User: How can an antibody grip a site where charged side chains surround loops rich in glycine, alanine and proline, which offer little beyond backbone and small nonpolar patches? The target is a bacterial protein-N(pi)-phosphohistidine--D-fructose phosphotransferase, possibly a single domain of it.

Target: MKIIAITACPTGIAHTYMAAECLERAGAQLGHQVKVETQGAMGVENRLTEDDIAGADALILAADIPVTGRERFDGVPRILEVPVQQAIRNPAEIFGRLP

Starting antibody Fv: VH: QVQLVQSGAEVKKPGASVKVSCKAFGYTFTDYPIHWVRQAPGQGLEWVGWIGMKVGTIIYAQKFQGRVTMTRDTSISTAYMELSRLRSDDTAVYYCARLFRKGDYTYFDVWGQGTMVTVSS VL: DIQMTQSPSSVSASVGDRVTIACRASQDISIYLNWYQQRPGKAPQLLIYAASNLQSGVPSRFSGSGSGTDFTLTINSLQPEDFATYYCQQAVSRTWTFGGGTKLEIK

Predicted structure:
């Protein structure tokens, strides 16, 4: 399954990047293609392209704050909104909600 | 009431282009993507692609890449689909449909009435 | 791509009958399956989303069940307005695949 994600937390520092790493690692272990855009203190990094969005079956929105450019994903089949903390502590559970 | 109203039937020759319009009523046009789905006579439903209304994100089904163009004009709440280099097997009813999202469930909750496009010599 | 296979392709039935229509996905789609009704000469209309949830305004004689790869649409006590074509659709992947349809005809 091709999965895109966004991580964003209020400070934009440790939890944003920890969540991104946790999602990438857990997704890969479960056989998914995962790309994570971070919206942190340094701005948007690893930005999701139009091709990434076109190829995506699901978006994991691991954000405790409103994300920039959320309308880009209005047509993605599945959008899972989760707390940043869940993406850090138990990312496998998030992927388990996807068929 | 929520409604999608499409332009009228078209008769075209092979090699021509057709542009179908889909005007939205009764809801905030920019909040929902528009999908295009076609149905050849006596056949099933075939997804063509979708367009997002705010930033204009566009995704086409592979089969239509290079021949289809989707646009929108948010000032008049209208989406468009243009299909070029028409062939006789493009003869179909073309529908627009609104994608609705309820939690993590998605479905086409509102459909236009359809536009018959006939391609004949 | 996720392929959706409907069976039967057509069925003849009488008013008052119970009819069951099957839909099979080529891979696990959990419950993310929608059912649409298309009356002759009309646009499709949503009946059921997420395998078993009736859309607002849909009569209770319609029901959906299943998960994973096998799904059914059941119509109890068929009415004249139910003679139509029924389509399943997966809502898991970006291809938005429909089944081939099941035409329900009056006997």
């Amino acid at each position: 399954m091709k999965i895109i994600a966004i991580t964003a937390c209020p400070t934009g520092i440790a939890h944003t990047y920890m969540a991104a790493e946790c999602l990438e690692r857990a997704g890969a272990q479960l056989g998914h293609q995962v790309k994570v855009e971070t919206q942190g203190a340094m701005g948007v990094e690893n930005r999701l392209t139009e091709d990434d969005i076109a190829g995506a079956d699901a978006l994991i929105l691991a954000a405790d704050i409103p994300v920039t450019g959320r309308e880009r994903f209005d047509g993605v089949p599945r959008i899972l909104e989760v707390p940043v903390q869940q993406a850090i502590r138990n990312p496998a559970e998030i992927f388990g909600r996807l068929p | 009431q929520v409604q999608l109203v499409q332009s009228g039937a078209e008769v075209k020759k092979p090699g021509a282009s057709v542009k179908v319009s889909c005007k939205a009523f009764g809801y905030t046009f920019t909040d929902y993507p528009i999908h295009w789905v076609r149905q050849a006579p006596g056949q099933g439903l075939e997804w063509v692609g979708w367009i997002g209304m705010k930033v204009g994100t566009i995704i086409y089904a592979q089969k239509f890449q290079g021949r289809v163009t989707m646009t929108r004009d948010t000032s008049i709440s209208t989406a468009y689909m243009e299909l070029s280099r028409l062939r006789s097997d493009d003869t179909a009813v073309y529908y627009c449909a609104r994608l609705f999202r309820k939690g993590d469930y998605t479905y086409f909750d509102v459909w236009g009435q359809g536009t018959m496009v006939t391609v004949s010599s | 791509d996720i392929q959706m296979t409907q069976s039967p392709s057509s069925v003849s039935a009488s008013v008052g009958d119970r009819v069951t229509i099957a839909c099979r996905a080529s891979q696990d789609i959990s419950i993310y399956l929608n059912w649409y009704q298309q009356r002759p000469g009309k646009a499709p209309q949503l009946l059921i989303y997420a395998a078993s949830n009736l859309q607002s305004g849909v009569p209770s004689r319609f029901s959906g069940s299943g998960s994973g790869t096998d799904f059914t649409l059941t119509i109890n006590s068929l009415q004249p307005e139910d003679f139509a074509t029924y389509y399943c659709q997966q809502a898991v992947s970006r291809t938005w695949t429909f089944g081939g349809g099941t035409k329900l005809e009056i006997k």

Reply: Backbone calls for well-placed hydrogen bonds, nonpolar patches for a close fit, and charges for partners or access to water. The structures and binding changes discussed here are all computed, and none is confirmed by experiment. Antibody residues carry HC or LC for the heavy or light chain, numbered sequentially along each, and unprefixed residues are the target's.

User: What does HC Thr106Ile do to the starting design?

Reply: It is predicted to impair binding severely. HC Thr106, in CDR-H3, hydrogen-bonds to the backbone of target Pro77. Isoleucine adds bulk and lacks the hydroxyl, which may be why no reliable complex emerges. The start remains the running best.

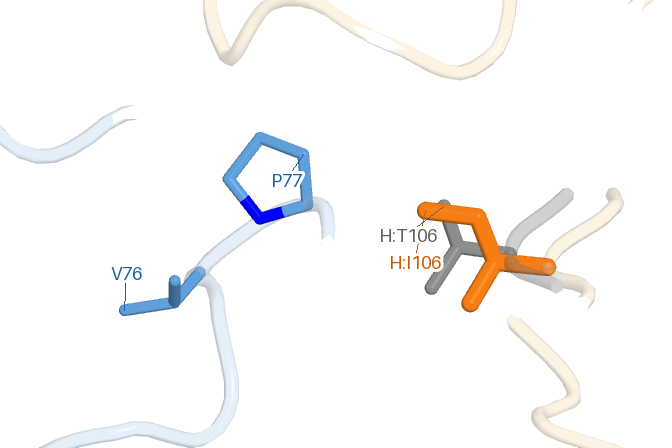
HC Thr106Ile beside target Val76 and Pro77, with the old side chain gray, the new one orange and target residues blue. Throughout, dashed lines are the polar contacts of just the one model drawn; the text goes by what most predictions agree on, which may be fewer bonds.

User: What about HC Val55Lys + LC Tyr32Asp?

Reply: The predicted effect is strongly negative, so neither is kept. HC Val55 in CDR-H2 rests against target Glu71, while LC Tyr32 in CDR-L1 hydrogen-bonds to Arg78 and touches Pro99. The new charges look complementary, yet the antibody cannot be placed with confidence. Losing the aromatic ring is one possible cause.

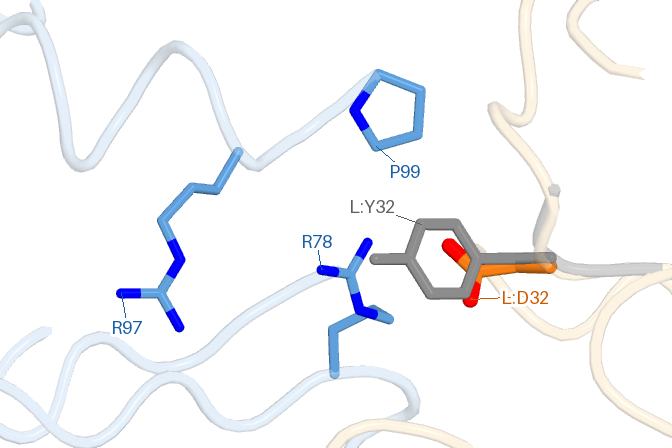
LC Tyr32Asp, overlaid on the earlier pose, near target Arg78, Arg97 and Pro99.

User: And HC Val55Ser + HC Leu99Gln + LC Ser30Asn?

Reply: This design is predicted to improve binding and becomes the running best. HC Ser55 stays against target Glu71 and adds a hydrogen bond to its backbone. In CDR-H3, HC Gln99 trades leucine's contact with Gly75 for a bond to the Asp74 backbone. LC Asn30 touches Pro99 as serine does, and HC Trp50 gains a bond to the Gly75 backbone. Satisfying backbone groups plausibly helps, though no single mutation can take the credit.

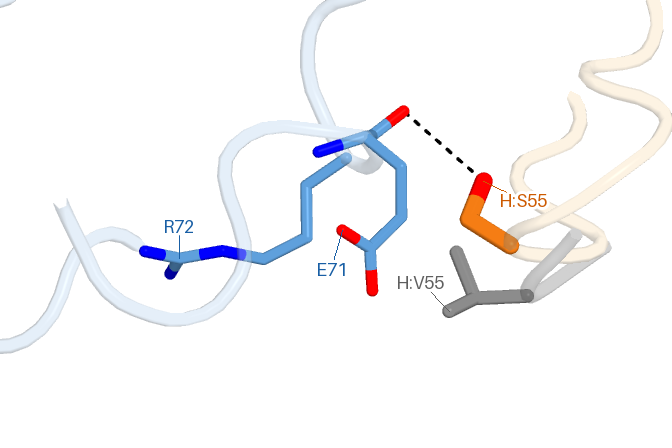
HC Val55Ser beside target Glu71 and Arg72.

User: How does HC Pro33His + HC Trp50His + HC Arg101His fare?

Reply: Predicted binding falls sharply, and the set is dropped. In the running best, these residues from all three heavy-chain CDRs converge on one stretch of target. HC Pro33 meets Asp74, HC Trp50 covers Gly75, and HC Arg101 bonds to the backbone of Asp74, Val76 and Pro77. The variant has no trustworthy structure, but histidine probably cannot match arginine's reach and multiple donors.

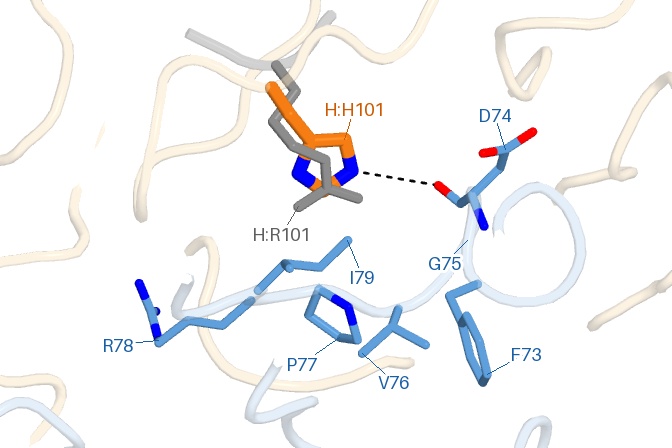
HC Arg101His along the target stretch from Phe73 to Ile79.

User: What happens with HC Trp50His + LC Asp28Ala + LC Trp96Phe?

Reply: The predicted effect is very negative, leaving the running best unchanged. HC Trp50 lies on target Gly75 and LC Trp96, in CDR-L3, on Pro77, whereas LC Asp28 only grazes Pro99. Smaller rings may leave the target loop poorly covered, although the new contacts cannot be reliably modelled.

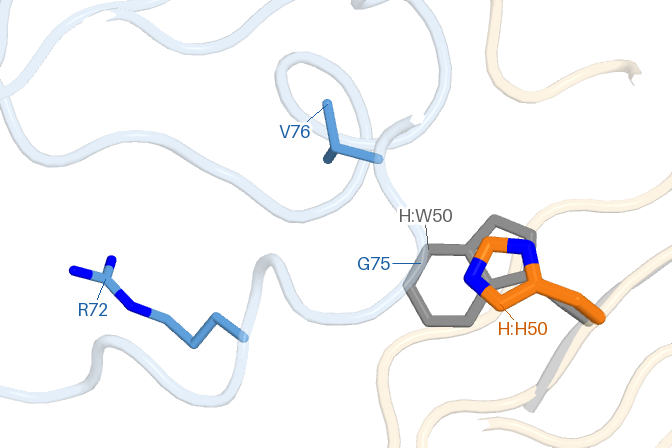
HC Trp50His, overlaid on the earlier pose, near target Arg72, Gly75 and Val76.

User: And LC Asn30Tyr + LC Trp96Gly?

Reply: This pair is predicted to impair binding greatly and is set aside. Tyrosine adds bulk where LC Asn30 meets target Pro99, and glycine removes the ring that lies against Pro77. No convincing binding mode results. Both designs that replace LC Trp96 fare badly, which suggests it matters, but neither isolates it.

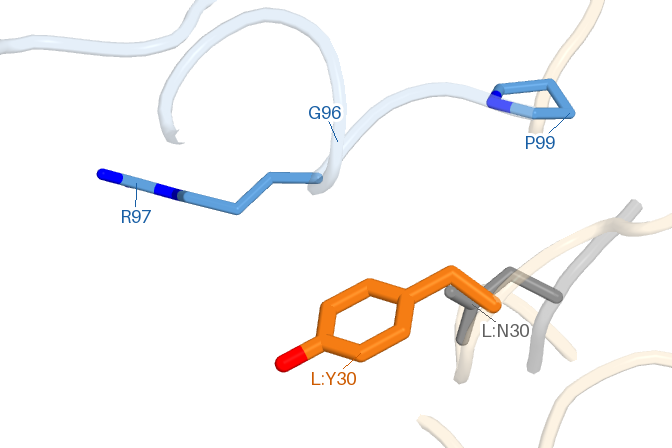
LC Asn30Tyr near target Gly96, Arg97 and Pro99.

User: What does LC Ala91Ile + LC Arg94Ala do?

Reply: The predicted effect is positive, making this CDR-L3 design the running best. LC Arg94 forms a salt bridge with target Asp57 and bonds to the Gly55 backbone, but also sits near the positive Lys2. Alanine gives up those two bonds while still touching Gly55 and bonding to Asp57 through its own backbone. Relief of repulsion may outweigh the losses, which include the hydrogen bonds from HC Gln99 and HC Thr106. LC residue 91 hardly reaches Pro77 and Arg78 in either form.

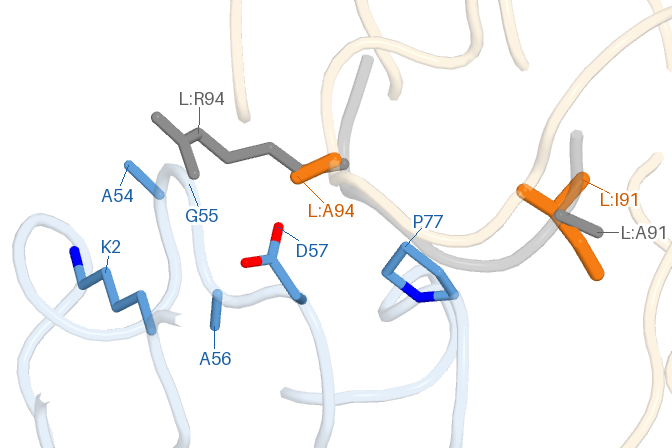
LC Ala91Ile + LC Arg94Ala near target Lys2, Gly55, Asp57 and Pro77.

User: How about HC Ser55Thr + HC Gly56Arg?

Reply: Binding is predicted to suffer badly, so both are discarded. HC residue 55 still rests on target Glu71, and HC residue 56 still only brushes Glu50. The contacts do not explain the result, though this part of CDR-H2 may need glycine's flexibility.

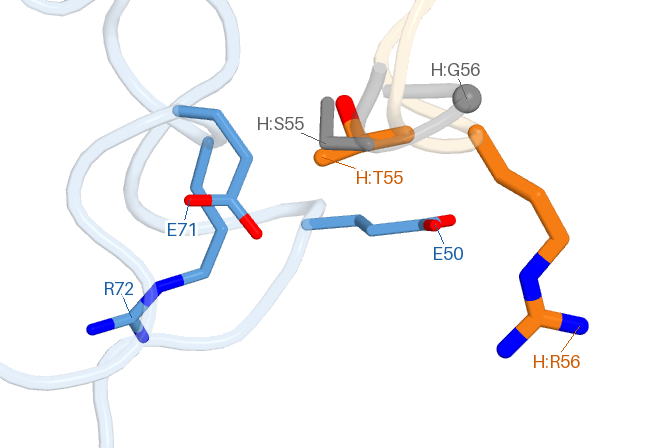
HC Ser55Thr + HC Gly56Arg near target Glu50, Glu71 and Arg72.

User: And HC Thr57Ile + LC Tyr32Phe?

Reply: Together they are predicted to improve binding, and both join the running best. In CDR-H2, HC Ile57 exchanges threonine's hydrogen bond to the target Arg72 backbone for packing against Glu50, Ile53 and Arg72. LC Phe32 loses the hydroxyl's bond to Arg78 but keeps its ring there. Charged side chains have nonpolar stems, and covering them may be worth more here than the two bonds.

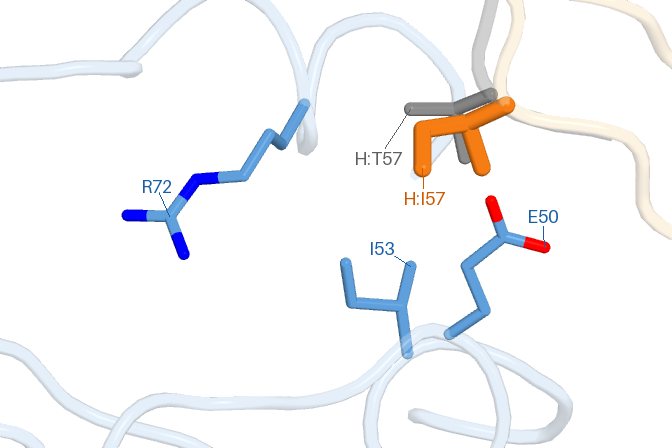
HC Thr57Ile beside target Glu50, Ile53 and Arg72.

User: What about LC Ile91Ala alone?

Reply: This reversal has a positive predicted effect and gives the new running best. Either side chain makes only marginal contact with target Pro77 and Arg78, but the surroundings shift. HC Ile59 gains contact with Glu50, LC Asp28 with Pro99 and LC Val92 with Asp57, while HC Ile57 leaves Ile53 and LC Ala94 loses its bond to Asp57. A smaller residue may let the loops settle. By inference, LC Arg94Ala probably drives the gain in the earlier pair.

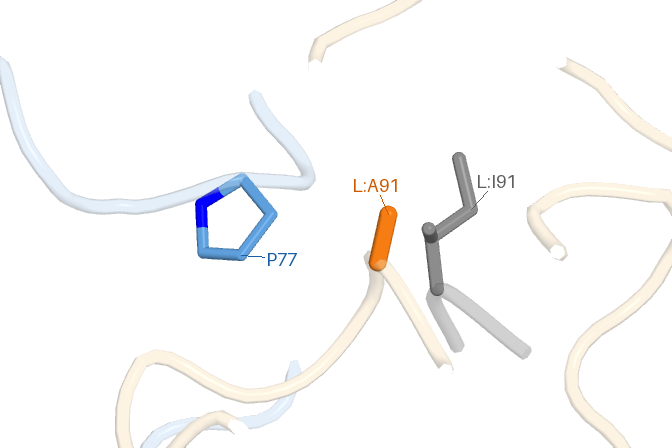
LC Ile91Ala near target Pro77.

User: What comes of HC Ile57Thr + HC Ile58Thr?

Reply: A large predicted loss of binding, so both isoleucines stay. HC Ile57 lies against target Glu50 and Arg72, whereas threonine merely skims Arg72. The backbone hydrogen bond from HC Ile58 to Glu50 also disappears. Since threonine has the same backbone groups, this suggests that the segment shifts.

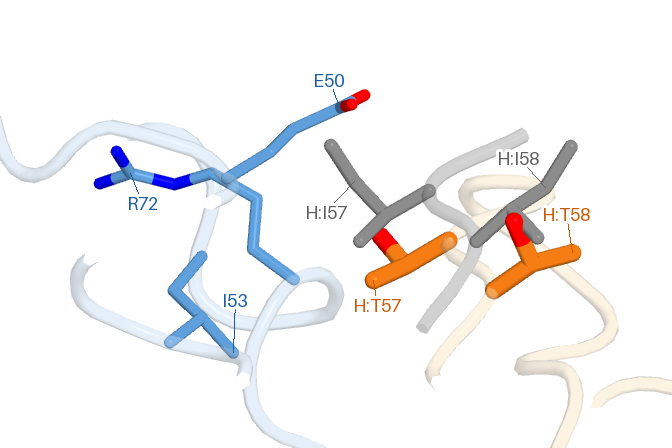
HC Ile57Thr + HC Ile58Thr near target Glu50, Ile53 and Arg72.

User: And HC Trp50Pro + LC Val92Ala + LC Ser93Gly?

Reply: The predicted effect is heavily negative, and the running best stands. HC Trp50 covers target Ile53 and Gly75, LC Val92 meets Asp57 and Pro99, and LC Ser93 makes only glancing contacts. No dependable complex is modelled. The mutations remove packing surface, and proline and glycine could also disturb the backbone.

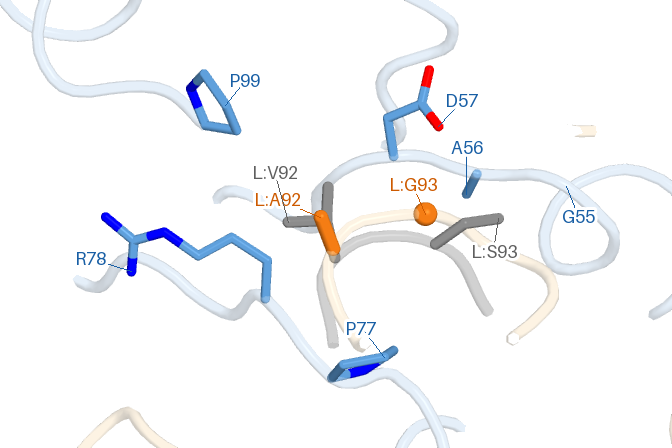
LC Val92Ala + LC Ser93Gly, overlaid on the earlier pose, near target Gly55, Asp57, Pro77 and Pro99.

User: What does LC Thr95His do?

Reply: It is predicted to impair binding, though less drastically, and is not kept. LC Thr95 in CDR-L3 bonds to the backbone of target Gly55. Histidine instead touches Ala54 and bonds to its backbone, while HC Ile59 loses Glu50 and LC Ala94 loses Ile53. The larger ring may nudge its neighbours away.

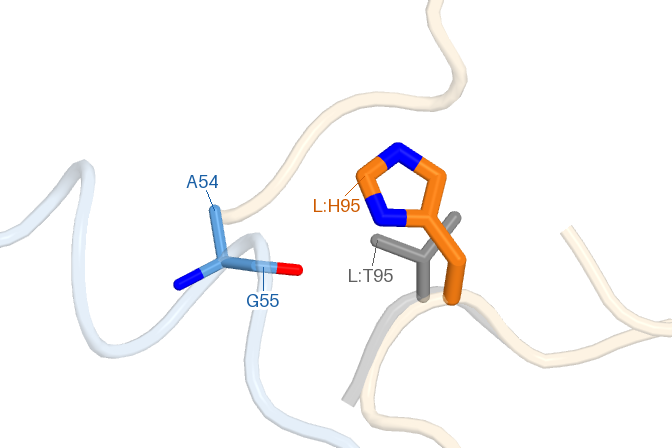
LC Thr95His beside target Ala54 and Gly55.

User: How does HC Ser55Gln + LC Phe32Trp compare?

Reply: Its predicted binding is far weaker, so the running best holds. HC Gln55 adds a hydrogen bond to target Glu71 and contact with Arg72. LC Trp32 keeps Arg78, but both it and LC Asp28 lose Pro99. The larger side chains may fit less well despite the added bond, and either could be responsible.

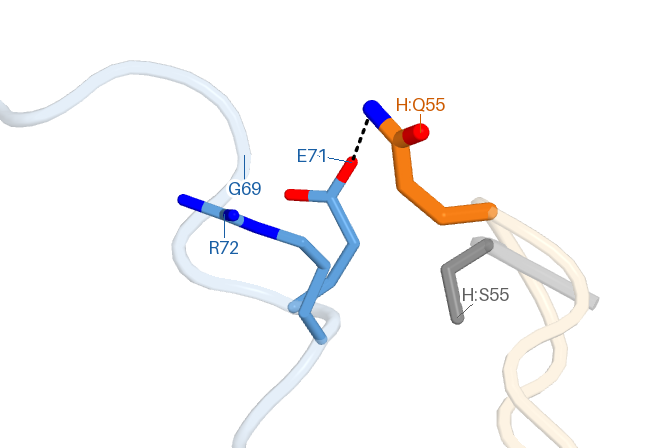
HC Ser55Gln near target Gly69, Glu71 and Arg72.

User: And LC Ala91Glu?

Reply: The predicted effect is strongly negative, so alanine stays. Glutamate forms a salt bridge with target Arg78, which alanine scarcely reaches. However, HC Gln99 loses its bond to Asp74, HC Ile59 leaves Glu50 and LC Asp28 leaves Pro99. With isoleucine also worse than alanine, limited room is a plausible explanation.

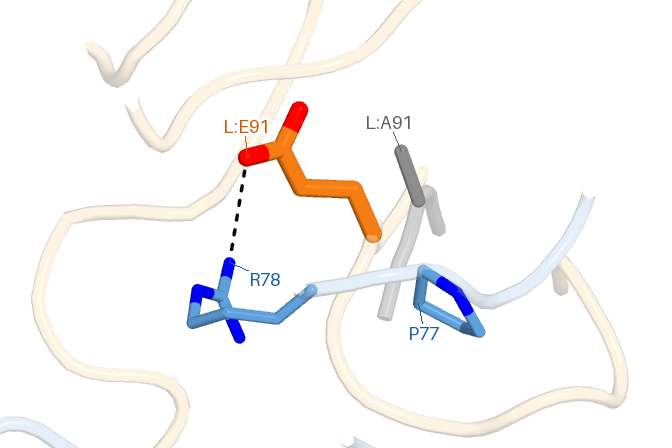
LC Ala91Glu beside target Pro77 and Arg78.

User: Which design ranks best overall?

Reply: The one carrying HC Val55Ser + HC Thr57Ile + HC Leu99Gln + LC Ser30Asn + LC Tyr32Phe + LC Arg94Ala. It is predicted to bind far better than the start, with a confidently modelled interface.

Its sequence: VH: QVQLVQSGAEVKKPGASVKVSCKAFGYTFTDYPIHWVRQAPGQGLEWVGWIGMKSGIIIYAQKFQGRVTMTRDTSISTAYMELSRLRSDDTAVYYCARQFRKGDYTYFDVWGQGTMVTVSS VL: DIQMTQSPSSVSASVGDRVTIACRASQDINIFLNWYQQRPGKAPQLLIYAASNLQSGVPSRFSGSGSGTDFTLTINSLQPEDFATYYCQQAVSATWTFGGGTKLEIK

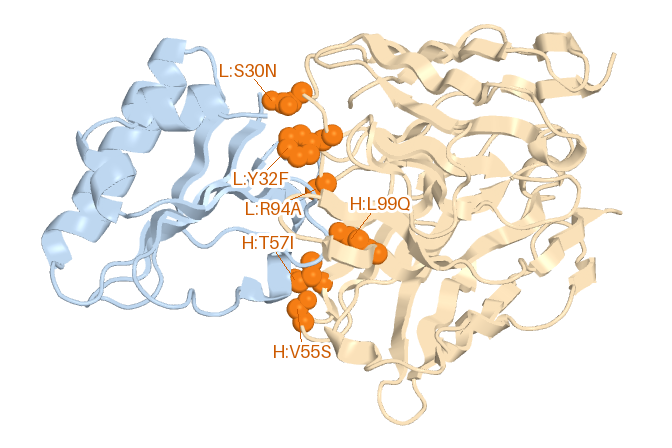
The whole final complex, with the target pale blue, the binder pale orange and side chains that differ from the start as orange spheres.

User: So what does this target want from a binder?

Reply: The predictions favor enclosing the target loop from Asp74 to Pro77, with hydrogen-bond donors at HC Gln99 and HC Arg101, large rings at HC Trp50 and LC Trp96, and a small polar HC Thr106. Around that core, they favor nonpolar packing from HC Ile57, HC Ile59 and LC Phe32, and compact residues at HC Ser55, HC Gly56, LC Ala91, LC Ala94 and LC Thr95. Many of these preferences rest on combined mutations, so they are less certain individually.

The predictions argue against shrinking the tryptophans, enlarging the compact positions, or adding a charge simply because an opposite one lies nearby.